Substitutions in a nanobody against a Buchnera deaminase

The target was 2-iminobutanoate/2-iminopropanoate deaminase from Buchnera aphidicola: MKNIKSSNKEIKIYGPYAPYIKSGNLLYISGQIPIDNKNKFIPKNISEQTCLSLKNIKNILNINNLCMKHIIKTTIFTTKLEQLKEINLSYSNFFKKYTNLYPTRSCVGVLNLPKNVLIEIEVIASYK

The starting nanobody, numbered sequentially, was: EVQLVESGGGLVQAGGSLRLSCVASGIIMSNNALAWYRQPPGNERDWVATIFGDNPSYADSVKGRFTVSRDNAKNTLYLQMNSLEPEDTATYYCWDIDEAIWGQGTLVTVSS

The two are predicted to dock like this:
Amino acid sequence: MKNIKSSNKEIKIYGPYAPYIKSGNLLYISGQIPIDNKNKFIPKNISEQTCLSLKNIKNILNINNLCMKHIIKTTIFTTKLEQLKEINLSYSNFFKKYTNLYPTRSCVGVLNLPKNVLIEIEVIASYK
Amino acid sequence: EVQLVESGGGLVQAGGSLRLSCVASGIIMSNNALAWYRQPPGNERDWVATIFGDNPSYADSVKGRFTVSRDNAKNTLYLQMNSLEPEDTATYYCWDIDEAIWGQGTLVTVSS
Repeated sequence: MKNIKSSNKEIKIYGPYAPYIKSGNLLYISGQIPIDNKNKFIPKNISEQTCLSLKNIKNILNINNLCMKHIIKTTIFTTKLEQLKEINLSYSNFFKKYTNLYPTRSCVGVLNLPKNVLIEIEVIASYK
Repeated sequence: EVQLVESGGGLVQAGGSLRLSCVASGIIMSNNALAWYRQPPGNERDWVATIFGDNPSYADSVKGRFTVSRDNAKNTLYLQMNSLEPEDTATYYCWDIDEAIWGQGTLVTVSS
């Protein structure tokens, strides 16, 4: 039997999607754009955007009693595939703090992303 | 309480040097992505430099003049600013990107 759980009741939902759903042993996290919600700030360079998107993912994992080491799949959407070296450096520096075993990953180029950001990252994490 | 505190700003003549410090309390900044931003009077915050692990990067306007570094033992981020120019006049802010925390800023004024 599949257990589907929408966002935490303490979090208002403004759009037609949940920020995360737990189903069985998996946590599905909606794509995170690199916004500092408190200050409504979006950094311009892709290295900082990568770090901040991962920070936003970490916050959601922590709410669900998980951490970066529990991520089993990341999917990276970027308008700047030619800057993959910068993405990889920022990504690896963030992950190294929490695990020495990277999750599986896809990275794809797209035409546009919300709020004209350069990167958006979604993840699947596991409680096991 | 978690906070970042910048210091080292002041008045300096063009061509001079300053070193800014950003000290964290309540968090450990080691291995975090850390940045310096600056806000010139009447303008938006502009990116200056970021350090990811041991890998610094710089805005074109400061390359070769500014150096970002960290001392993990002192929980401190530095910005060494050399060959200062009047357009470097701004309030300088420290940003811990991993924790999404900004400092209060330190004013740098470069006179001609």

All structures and effects below came from computational prediction, and none was measured.

Mutant 1 changed binder asparagine 31 to alanine in CDR1, where the asparagine had rested against target Lys97. For this variant, predicted binding strength shrank sharply. No reliable pose emerged, so it was unclear whether the contact or the loop's shape mattered.

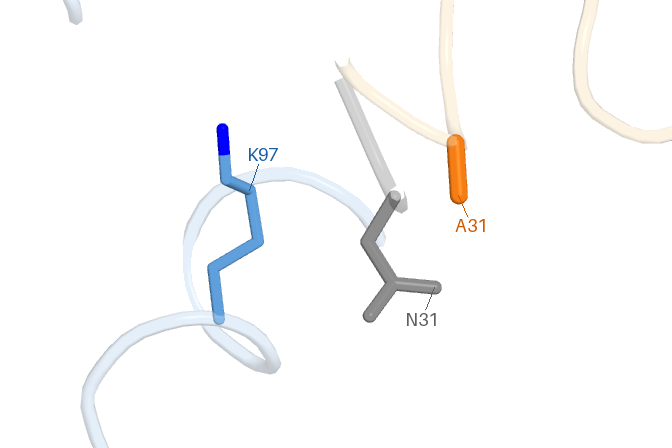
Asparagine 31 to alanine near target Lys97, with the old side chain gray, the new orange and target residues blue. The close-ups each come from a single predicted structure, whose polar contacts are dashed; the text goes by what most predictions agree on, which may be fewer bonds.

Mutant 2 changed glycine 53 to histidine in CDR2, where the glycine had grazed target Asn93. This was a large predicted loss for binding. Histidine only brushed target Asn93 and Lys96, while binder Ile97 lost target Leu52. The loop may have needed glycine's small size or flexibility.

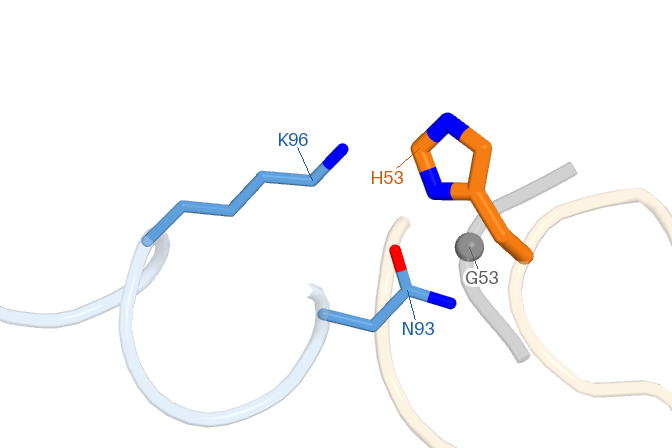
Glycine 53 to histidine, with target Asn93 and Lys96.

Mutant 3 combined glycine 53 to alanine, beside target Asn93, with isoleucine 97 to valine in CDR3, which had packed against target Glu48, Cys51 and Leu52. Following these substitutions, the binder was predicted to bind far less tightly. It could not be placed confidently, and neither substitution could be blamed individually.

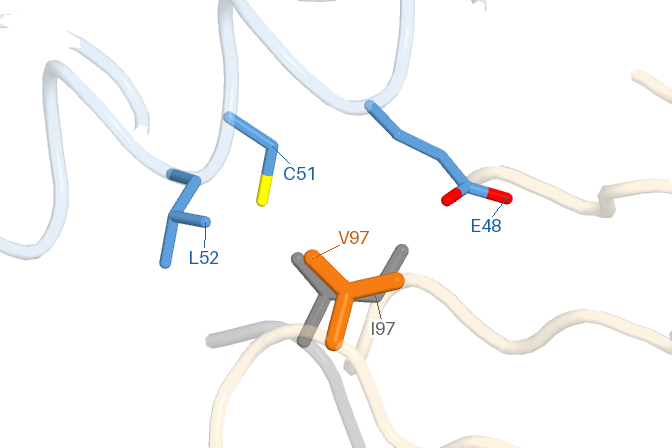
Isoleucine 97 to valine, with target Glu48, Cys51 and Leu52.

Mutant 4 paired asparagine 32 to glycine with aspartate 98 to glutamate. Both originals had engaged target Lys97, by hydrogen bond and salt bridge respectively; Asp98 had also touched target Phe94 and made a backbone hydrogen bond to Lys55. Binding was expected to decrease relative to the running best. Glu98 kept the bridge and Phe94 and reached Cys51, but both hydrogen bonds vanished, as did binder Glu99's salt bridge to Lys55. Those polar losses probably outweighed the added packing.

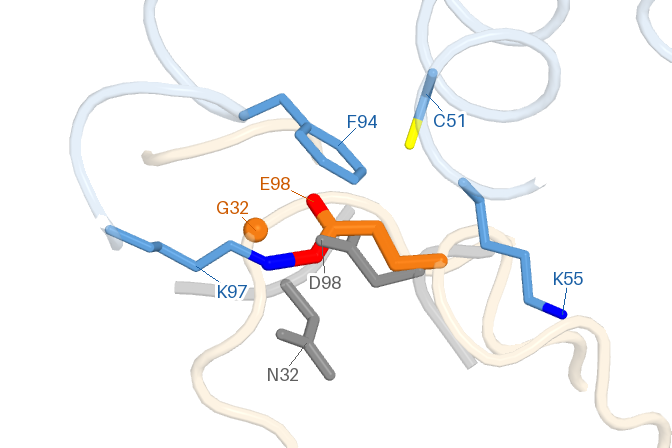
Aspartate 98 to glutamate and asparagine 32 to glycine, with target Cys51, Lys55, Phe94 and Lys97.

Mutant 5 changed alanine 100 to threonine in CDR3, where the alanine had skimmed target Asp36 and Lys55. This was predicted to benefit binding and became the running best. Threonine added just a light touch on target Leu52, though its hydroxyl may have suited the charged neighbors.

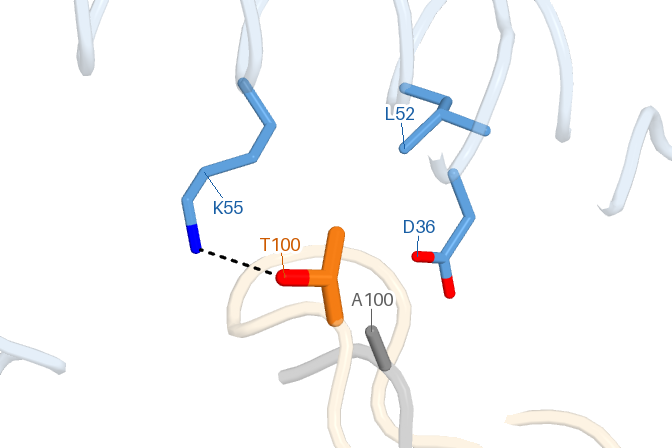
Alanine 100 to threonine, with target Asp36, Leu52 and Lys55.

Mutant 6 made isoleucine 28 to aspartate, aspartate 98 to threonine and threonine 100 to valine. Ile28 had lacked stable contacts, Asp98 had engaged target Lys55, Phe94 and Lys97, and Thr100 had brushed Asp36, Leu52 and Lys55. Predicted binding strength fell. Asp28 grazed target Lys97 and Val100 pressed closer to its neighbors. Thr98 lay against Phe94 and Lys97 without aspartate's polar bonds, and binder Asn31 lost Lys97, so several causes were plausible.

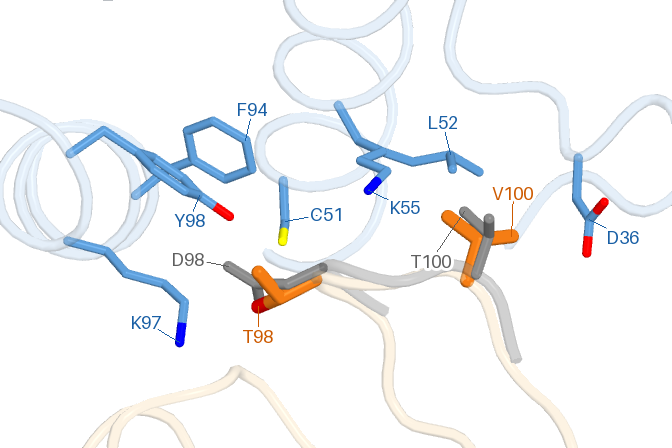
Aspartate 98 to threonine and threonine 100 to valine, with target Asp36, Lys55, Phe94 and Lys97.

Mutant 7 combined glycine 26 to alanine, alanine 33 to leucine and phenylalanine 52 to serine. Gly26 had no steady partner, Ala33 had grazed target Cys51, and Phe52 had covered Ser47, Glu48 and Ser90. The set was a predicted loss for binding. Leu33 packed against target Glu48 and Cys51, and Ser52 hydrogen-bonded to Asn93, perhaps too little to replace the ring.

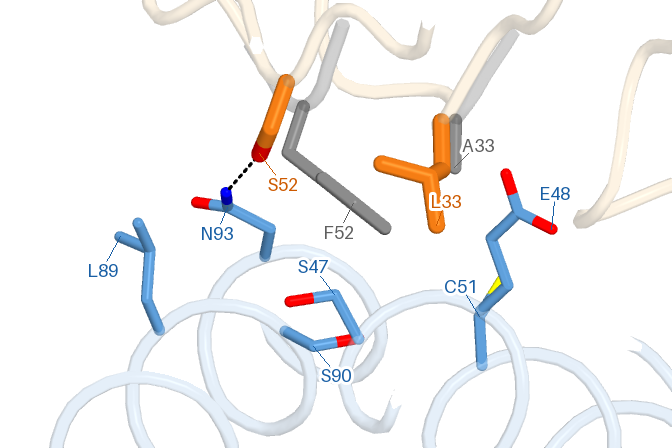
Phenylalanine 52 to serine and alanine 33 to leucine, with target Ser47, Glu48, Cys51, Ser90 and Asn93.

Mutant 8 made glycine 26 to tyrosine, isoleucine 27 to aspartate and isoleucine 97 to alanine. Only Ile97 had held steady contacts, with target Glu48, Cys51 and Leu52. The binder was predicted to bind less tightly. Ala97 kept only Glu48, and binder Trp47 traded its Glu48 hydrogen bond for packing against target Lys44. Alanine may have underfilled the site and let the binder shift.

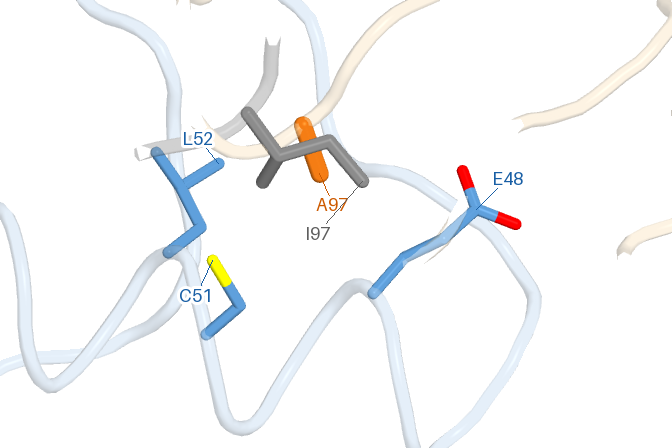
Isoleucine 97 to alanine, with target Glu48, Cys51 and Leu52.

Mutant 9 changed only threonine 100 to valine, beside target Asp36, Leu52 and Lys55. Binding was expected to decrease steeply relative to the running best. Valine packed against Asp36 and Lys55. The two side chains are similar in shape, so replacing a hydroxyl with a methyl beside charged residues was the likely cost.

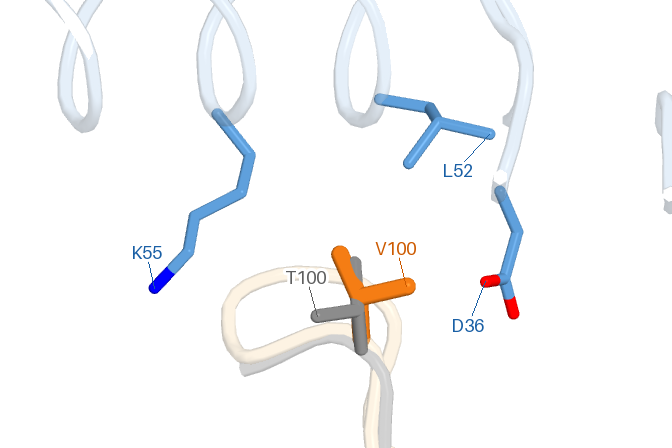
Threonine 100 to valine, with target Asp36, Leu52 and Lys55.

Mutant 10 combined glycine 26 to valine, asparagine 32 to proline and phenylalanine 52 to tryptophan. Gly26 had no lasting contact, Asn32 had hydrogen-bonded to target Lys97, and Phe52 had covered Ser47, Glu48 and Ser90. The model rated this highly detrimental to binding and found no convincing pose. Proline could have distorted CDR1, or tryptophan crowded the interface.

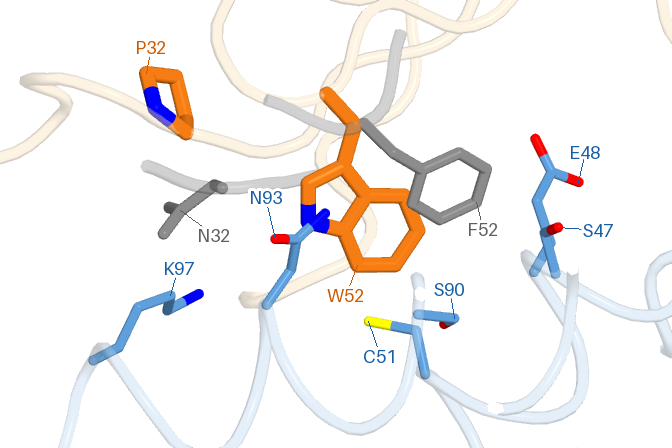
Phenylalanine 52 to tryptophan and asparagine 32 to proline, with target Ser47, Glu48, Ser90 and Lys97.

Mutant 11 paired alanine 33 to methionine, beside target Cys51, with phenylalanine 52 to threonine, at Ser47, Glu48 and Ser90. Predicted binding strength grew, making this the running best. Met33 covered all four target residues, while Thr52 settled against Leu89 and Asn93. The substitutions may have cooperated, with flexible methionine occupying the surface the ring had vacated.

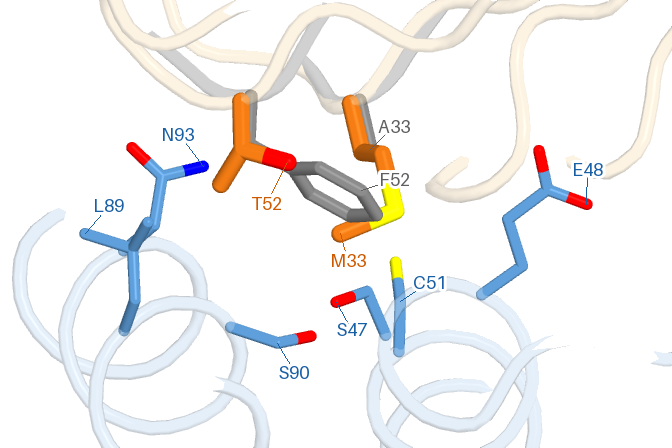
Phenylalanine 52 to threonine and alanine 33 to methionine, with target Ser47, Glu48, Cys51, Leu89, Ser90 and Asn93.

Mutant 12 made methionine 33 to leucine and, in CDR2, asparagine 55 to threonine. Met33 had spanned target Ser47, Glu48, Cys51 and Ser90, and Asn55 had touched Leu89. The pair was a predicted loss for binding. Thr55 kept Leu89, but Leu33 missed Ser90, perhaps for lack of reach. Binder Glu99 also lost its salt bridge to target Lys55, although Glu99 and Thr100 gained hydrogen bonds there.

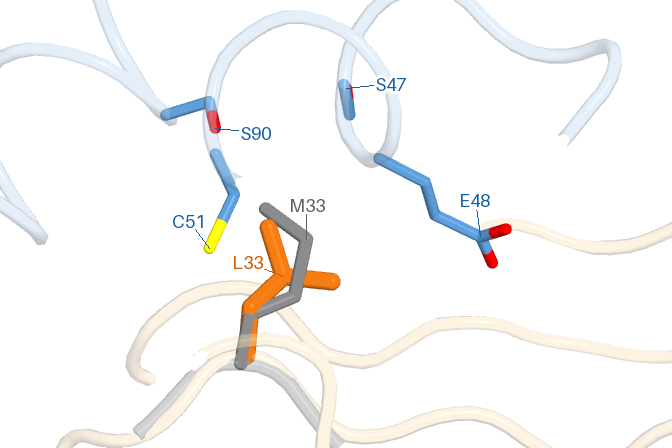
Methionine 33 to leucine, with target Ser47, Glu48, Cys51 and Ser90.

Mutant 13 combined asparagine 32 to proline, alanine 35 to arginine and glutamate 99 to aspartate. The originals had, respectively, hydrogen-bonded to target Lys97, grazed Glu48 and formed a salt bridge with Lys55. The binder was predicted to bind much less tightly, with no dependable pose. Arginine may not have fitted despite its complementary charge, but the other substitutions were suspects too.

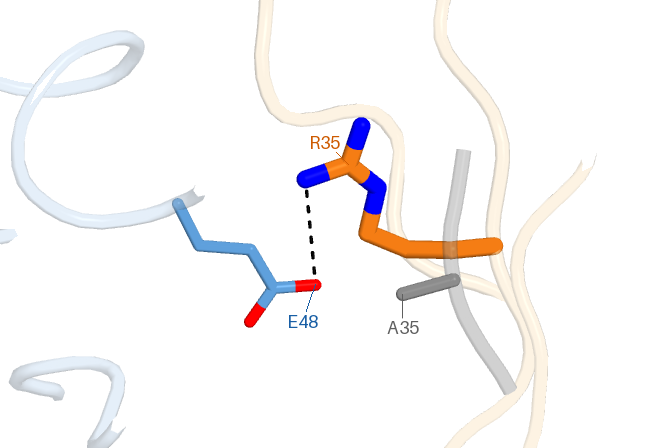
Alanine 35 to arginine, with target Glu48.

Mutant 14 made glycine 53 to alanine, asparagine 55 to aspartate and isoleucine 97 to arginine. Gly53 had skimmed target Asn93, Asn55 had touched Leu89, and Ile97 had sat against Glu48, Cys51 and Leu52. Binding was expected to drop far below the running best. The pose was uncertain; charges beside nonpolar surfaces or the missing glycine could have been responsible.

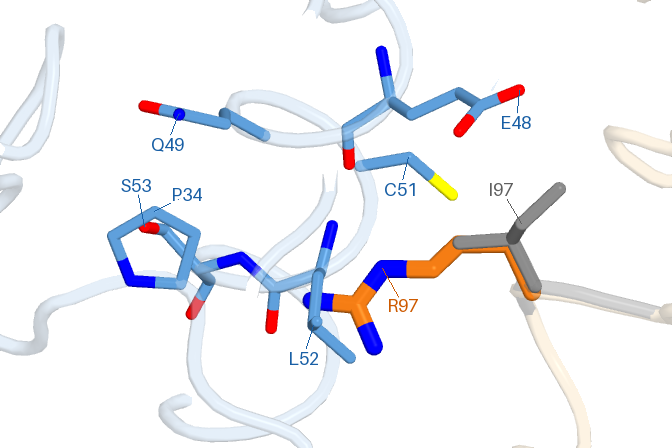
Isoleucine 97 to arginine, overlaid on the earlier design's pose, with target Glu48, Cys51 and Leu52.

Mutant 15 changed threonine 52 to valine, where threonine had contacted target Leu89 and Asn93. This was predicted to be neutral for binding and was not retained. Valine kept both contacts, suggesting the hydroxyl was dispensable here.

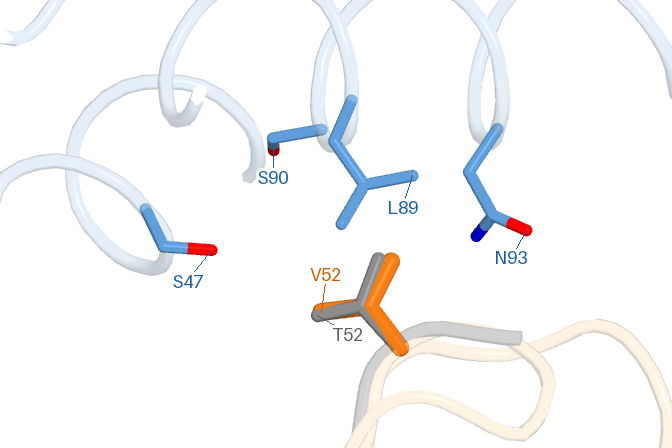
Threonine 52 to valine, with target Leu89 and Asn93.

Mutant 16 changed only asparagine 55 to threonine, against target Leu89. Predicted binding strength held about level, and the running best stood. Threonine preserved the contact, which pointed to Leu33 as the likelier problem in mutant 12.

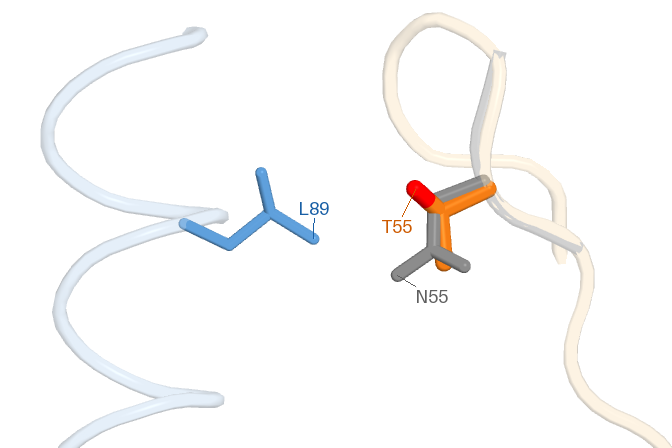
Asparagine 55 to threonine, with target Leu89.

Mutant 17 combined threonine 52 to valine, isoleucine 97 to valine and aspartate 98 to threonine. Thr52 had touched target Leu89 and Asn93; Ile97 had met Glu48, Cys51 and Leu52; Asp98 had engaged Lys55, Phe94 and Lys97. The set was a predicted gain for binding and was kept. Val52 held its contacts, Val97 gave up Leu52, and Thr98 replaced the Lys97 salt bridge with packing. Binder Trp95 gained target Glu48 and Glu99 added a backbone hydrogen bond to Lys55, while Asn31 lost Lys97. Since Val52 alone was neutral, the CDR3 pair probably contributed, although each had appeared in a weaker combination.

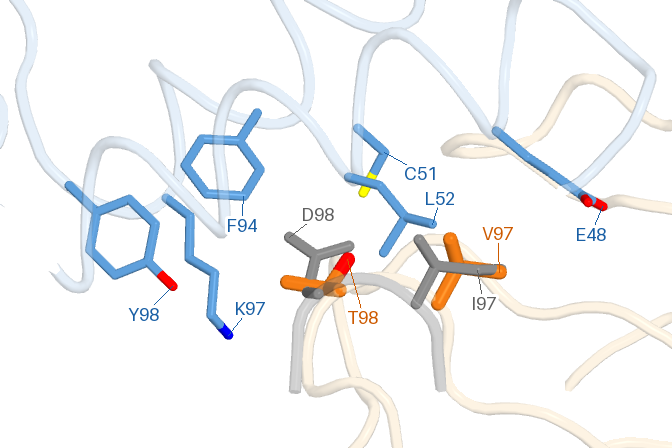
Aspartate 98 to threonine and isoleucine 97 to valine, with target Glu48, Cys51, Leu52, Phe94 and Lys97.

Mutant 17 was the best overall, with a confidently modelled interface and far better predicted binding than the start. It carried Met33, Val52, Val97, Thr98 and Thr100: EVQLVESGGGLVQAGGSLRLSCVASGIIMSNNMLAWYRQPPGNERDWVATIVGDNPSYADSVKGRFTVSRDNAKNTLYLQMNSLEPEDTATYYCWDVTETIWGQGTLVTVSS

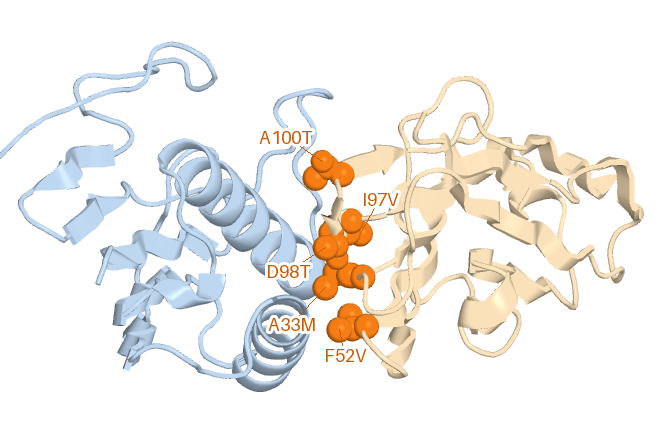
The final complex, with the target pale blue, the binder pale orange and substituted side chains as orange spheres.

Overall, the predictions favored hydrogen bonds to target Glu48 from binder Tyr37, Trp47 and Thr50, with Tyr37, Trp95 and Trp102 against target Phe41, though none of these binder positions was varied. They favored long, flexible Met33 across target Ser47, Glu48, Cys51 and Ser90, paired with threonine or valine at 52, and a branched hydrophobic residue at 97. Target Lys97 was served by binder Asn32 and Thr98, and Lys55 by Thr98's backbone and acidic Glu99, with polar Thr100 nearby. The clearest substitutions to avoid were alanine at 31, histidine at 53 and valine at 100. Proline at 32, leucine at 33, arginine at 35, alanine at 53, and alanine or arginine at 97 also looked unfavorable, but only in combinations.